Mutational analysis of a minibinder against an archaeal ATP-NAD kinase

The target was an ATP-NAD kinase from Archaea, possibly a single domain of it, with the sequence: MKEEIAEHIAEVMKEEENTLFILGSGSTLYRIGKKIGIDKTLLGIDAVYRMKQVGKDLDEKGLLELIERYRKAKLVVSPIGAQGFILGRGNLQISPEVVRRIGIENIIVVATPSKLSSTPFLRVDTGDEELDREFYQKRYMIVVTGYRIMKAVKIQ

The starting minibinder had the sequence: MKEFKKSVKKIIRDNLDDILAAFKKRPKQDDEAMLFVLFDFMAGGSNSVDLTLDQLEFAQEQAKELAKIFRALNN

All structures and outcomes described here were computed rather than measured, and real binding may differ from these predictions.

Step 1. The D40Y+T52N+D54N+L56V variant was expected to bind far more weakly than the starting design, which remained the parent sequence. In the parent, binder D40 formed a salt bridge with target R139 and a hydrogen bond with target Y140. Binder D54 paired with target R148, binder L56 lay against target I142, and binder T52 only grazed the surface. The variant could not be placed reliably on the target. Removing acidic partners of the target's arginines was a plausible cause, but no single mutation could be blamed.

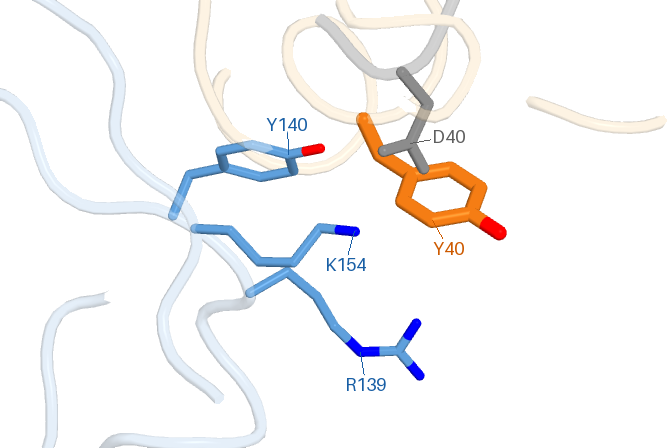
D40Y beside target R139, Y140 and K154, with the old side chain in gray, the new one in orange and target residues in blue. In every panel, a dashed line is a polar contact in that particular model; some don't hold up in repeat predictions, and the text doesn't count them.

Step 2. The S7A variant was predicted to engage the target about as strongly as the parent sequence and was not kept. Position 7, in the binder's first helix, made no lasting target contact as serine or alanine, so its hydroxyl appeared dispensable. Elsewhere, binder R26 settled against target R139 and binder D40 lost its packing against target Y140, without evident consequence.

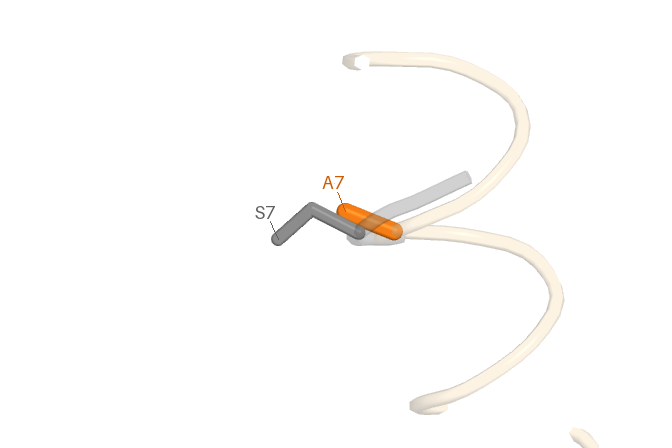
S7A on the binder, with no target residue near enough to be drawn.

Step 3. When A67T was modeled, it appeared to leave binding essentially unaffected, and the parent sequence was retained. Neither residue at this site in the binder's third helix made steady contact with the target, which probably explained why a larger, branched side chain was tolerated.

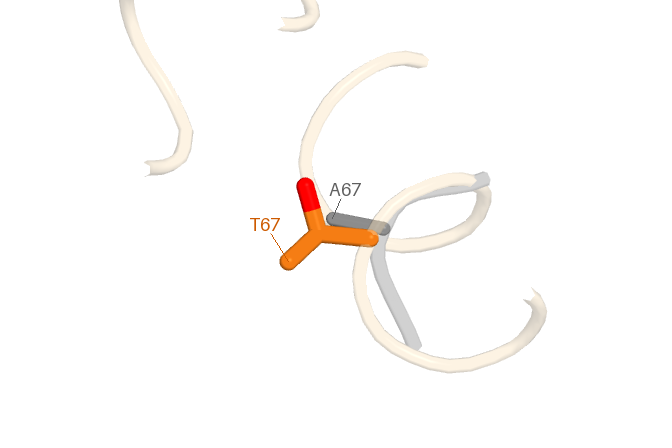
A67T on the binder, with no target residue within drawing range.

Step 4. L53H amounted to a predicted loss for binding and was discarded. Binder L53, at the start of the third helix, rested against target R148 and shared a backbone hydrogen bond with it. Histidine preserved both interactions, added a hydrogen bond to R148 and reached target M150, while binder R26 again met target R139. These added contacts did not explain the loss, although a polar ring may have been costlier to withdraw from water than leucine.

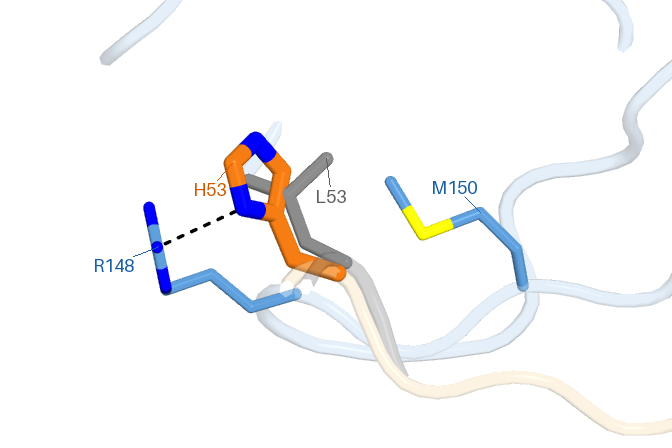
L53H with target R148 and M150.

Step 5. The F36Y variant was expected to bind about as tightly as the parent sequence and was not adopted. Binder F36, in the second helix, lay against target K138 and Y140. Tyrosine kept this arrangement and added a hydrogen bond to K138. Such a bond often merely replaces one made with water, which may have been why it brought no clear benefit.

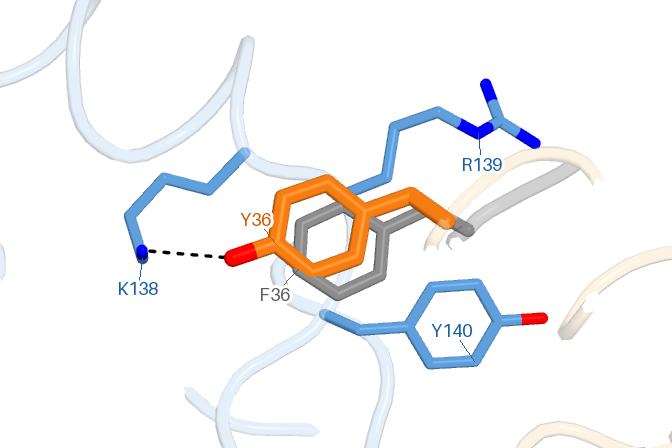
F36Y with target K138, R139 and Y140.

Step 6. The T52F variant was computed to engage the target far less strongly than the parent sequence and was rejected. T52, in the binder's strand, had only brushed target R148, I149 and M150, yet with phenylalanine no dependable binding arrangement emerged. Its neighbors L51 and L53 made backbone hydrogen bonds to the target, so a bulky ring, or the loss of threonine's preference for strands, may have disturbed that pairing.

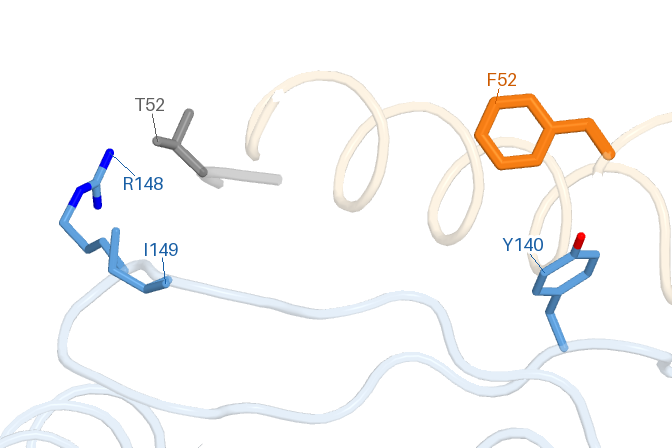
T52F, overlaid on the parent's pose, with target Y140, R148 and I149.

Step 7. When D17P+D18A+N47S+A67T was modeled, it appeared to enhance binding, and this variant became the parent sequence. Binder N47, in the loop before the strand, had touched target F121 and formed a backbone hydrogen bond with target K154. Serine kept both interactions, fitted against target P120 and hydrogen-bonded to its backbone. Binder R26 also gained packing against target R139. Positions 17 and 18 in the binder's first helix, like position 67, had no steady target contact before or after. The serine offered the most visible explanation, but it was not tested alone, and the helix mutations could have acted through the binder's fold.

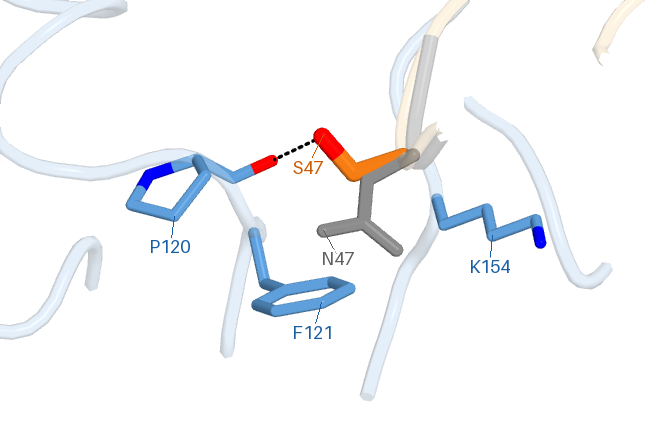
N47S with target P120, F121 and K154.

Step 8. D50E represented a loss for predicted binding and was not carried forward. D50, in the binder's strand, had formed a salt bridge with target K151. Glutamate made only glancing contact with target I149, M150 and K151, and binder S47 no longer nestled against target P120. Since the charge was unchanged, the extra methylene group probably put the carboxylate out of position.

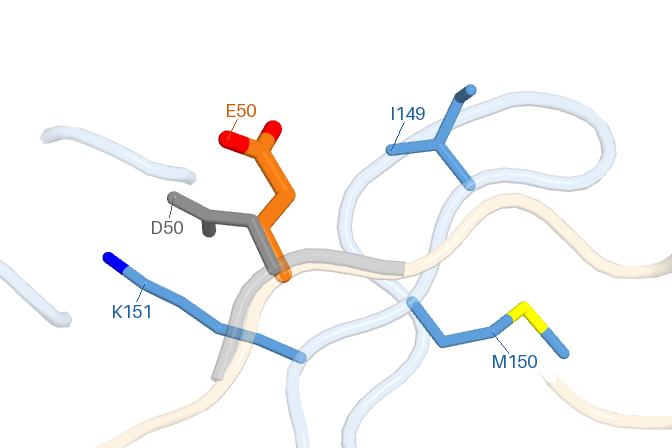
D50E with target I149, M150 and K151.

Step 9. The F36L variant was expected to bind more weakly than the parent sequence and was set aside. Leucine still touched target K138 and Y140, as phenylalanine had. In a nearby binder loop, however, R26 lost a hydrogen bond to the backbone of target K138, and P27 lost contact with target Q137. The penalty may therefore have arisen indirectly, through a shift of that loop.

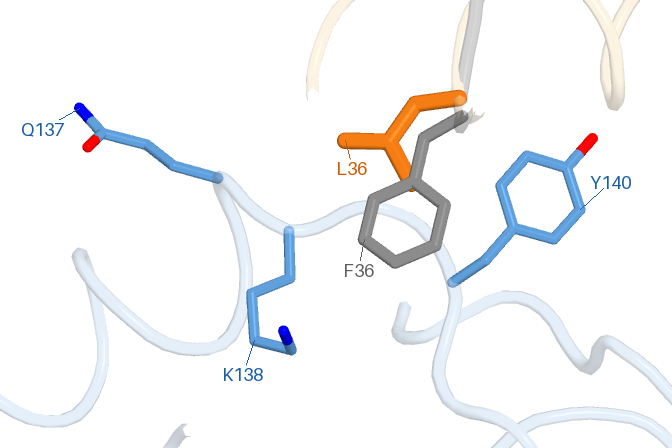
F36L with target Q137, K138 and Y140.

Step 10. The V49L variant was predicted to engage the target about as strongly as the parent sequence, so valine stayed. Both residues, in the binder's strand, formed a backbone hydrogen bond with target A152. An interaction made by the main chain could presumably accommodate either aliphatic side chain.

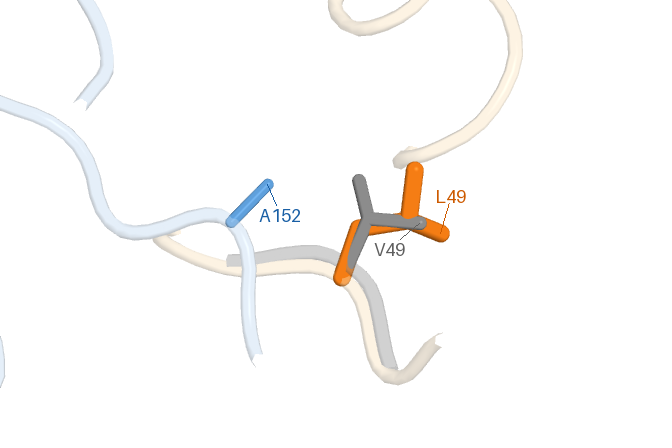
V49L with target A152.

Step 11. Modeling of S47H suggested that binding was largely unaffected, and serine was retained. Histidine gave up the hydrogen bond to the backbone of target P120 but still lay against P120 and F121 and kept the main-chain bond to target K154. The serine's hydrogen bond thus seemed replaceable.

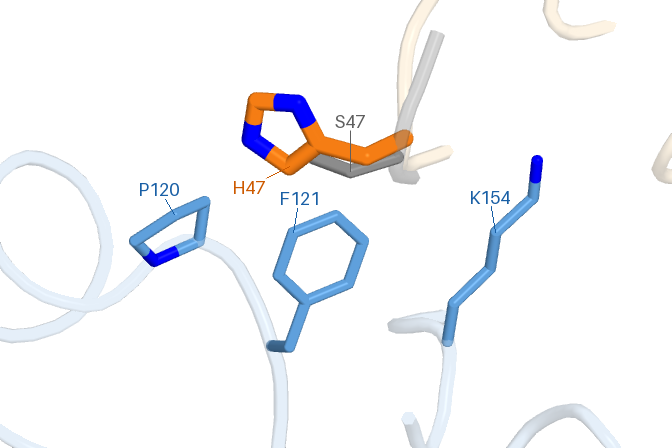
S47H with target P120, F121 and K154.

Step 12. R26M+Q29H+S47N+F70W made little difference to predicted binding, and the parent sequence stood. Methionine at binder position 26 stayed against target R139, losing the arginine's hydrogen bonds to the backbone of target Q137 and K138 but also removing a positive charge close to R139. Binder N47 lost the serine's contacts with target P120, and binder positions 29 and 70 still had no steady partner. Also lost were the packing of binder D40 against target Y140 and a hydrogen bond from binder S46 to target K154. Relief of charge repulsion may have offset these losses, or the contacts may have mattered little.

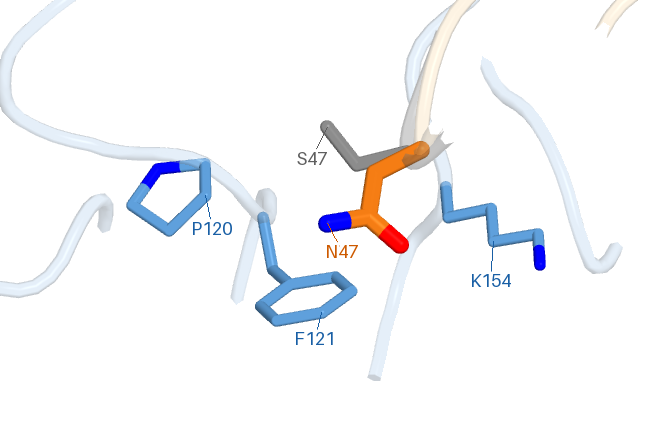
S47N with target P120, F121 and K154.

Step 13. The R26E+F39H+D40N+L56I variant was expected to bind far more weakly than the parent sequence and was rejected. In the parent, binder F39 sat against target Y140, I142 and A152, with binder L56 also on I142. Binder D40 paired with target R139, and binder R26 bonded to the adjacent target backbone. No trustworthy complex was obtained for the variant. A more polar ring on the hydrophobic patch and a neutralized D40 were both plausible causes. Step 1 had likewise altered D40 and L56, but neither step isolated their effects.

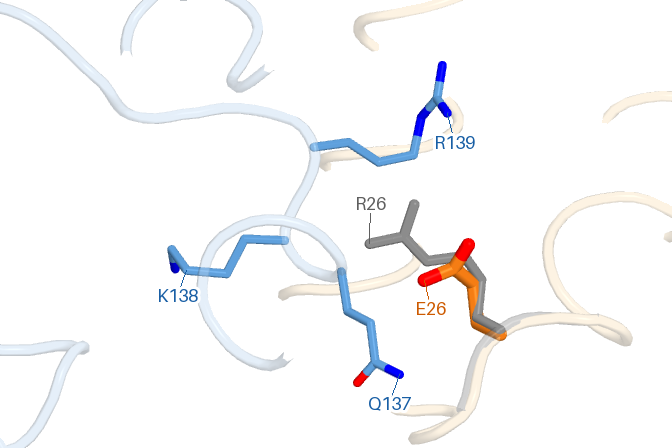
R26E, overlaid on the parent's pose, with target Q137, K138 and R139.

Step 14. The L53E variant was computed to engage the target less strongly than the parent sequence and was dropped. Glutamate kept leucine's backbone hydrogen bond to target R148 and its contacts with R148 and M150. It also formed a salt bridge with R148, but binder D54 lost its own, so one ion pair merely replaced another. Together with L53H, this suggested that the position was better served by a nonpolar side chain.

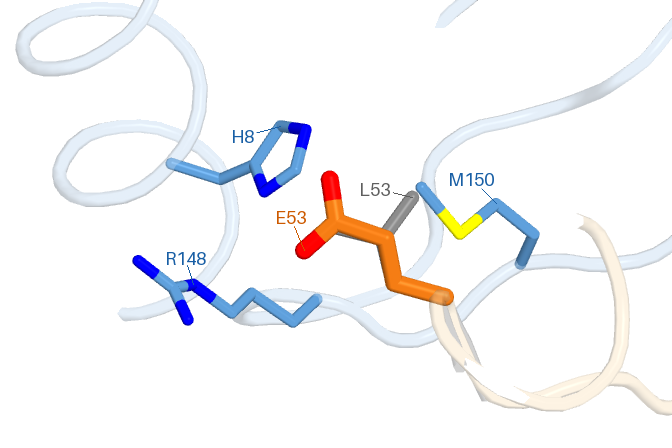
L53E with target H8, R148 and M150.

Step 15. When F36A was modeled, it appeared to enhance binding, and the variant became the parent sequence. Where phenylalanine had pressed against target K138 and Y140, alanine scarcely reached these residues or R139. Binder R26 lost its hydrogen bond to the backbone of target K138, and binder S46 lost its bond to target K154, so the contacts did not account for the gain. With tyrosine neutral and leucine unfavorable, there was no simple trend in size. Alanine's strong helix preference may have helped, and unlike leucine it preserved the contact of binder P27 with target Q137.

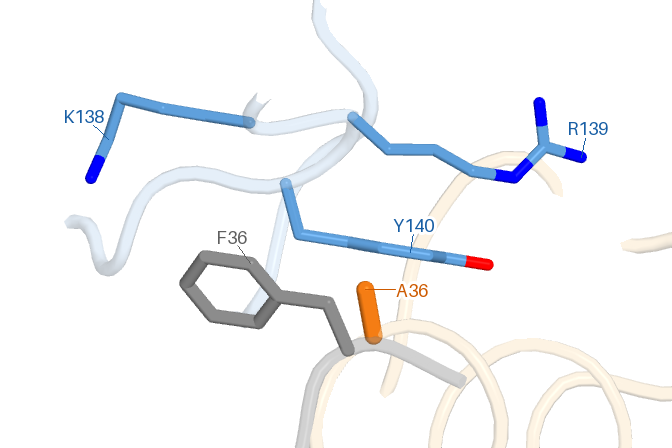
F36A with target K138, R139 and Y140.

Step 16. L51R amounted to a large predicted loss for binding and was not kept. L51, in the binder's strand, had shared a backbone hydrogen bond with target M150, whereas the variant had no well-defined position on the target. Arginine could in principle make the same bond, so the likely difficulty was its long, charged side chain in largely nonpolar surroundings.

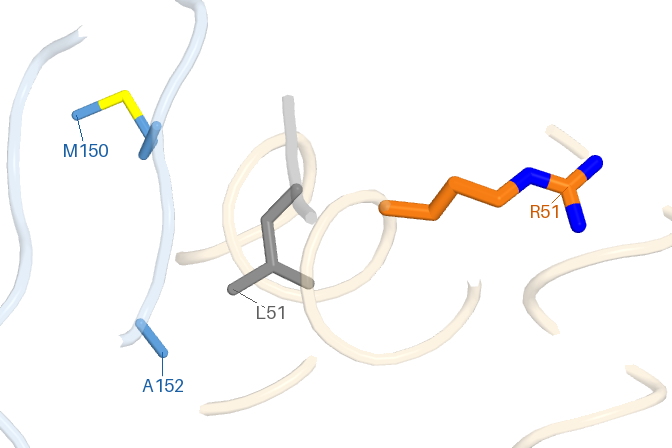
L51R, overlaid on the parent's pose, with target M150 and A152.

The best design overall carried D17P+D18A+F36A+N47S+A67T. It was predicted to bind far better than the starting design, with a confidently modeled interface, and had the sequence: MKEFKKSVKKIIRDNLPAILAAFKKRPKQDDEAMLAVLFDFMAGGSSSVDLTLDQLEFAQEQAKELTKIFRALNN

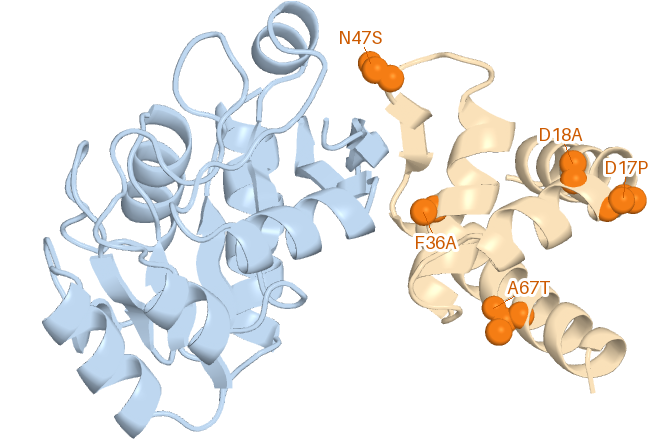
The whole final complex, with the target in pale blue, the binder in pale orange and side chains that differ from the start as orange spheres.

The predictions favored a binder that paired its backbone with the target segment from R148 to K154, through binder positions 47, 49, 51 and 53. Beside this pairing, hydrophobic binder side chains covered the target: F39 on Y140, I142 and A152, L56 on I142 and M150, and L53 on R148 and M150. The binder's acidic E32, D40, D50 and D54 met target K138, R139, K151 and R148, respectively. Among these hydrophobic and acidic residues, single mutations supported leucine at 53 and aspartate at 50, while the case for the others rested on modeled contacts or combined mutations.

Elsewhere on the binder, the predictions preferred alanine at 36 and accepted serine or histidine at 47 and valine or leucine at 49. They disfavored arginine at 51, phenylalanine at 52, polar replacements at 53, a longer acid at 50, leucine at 36, and combinations that removed acidic partners while altering the hydrophobic patch. Preserving the paired strand and the residues around it appeared to matter more for predicted binding than adding a hydrogen bond or salt bridge.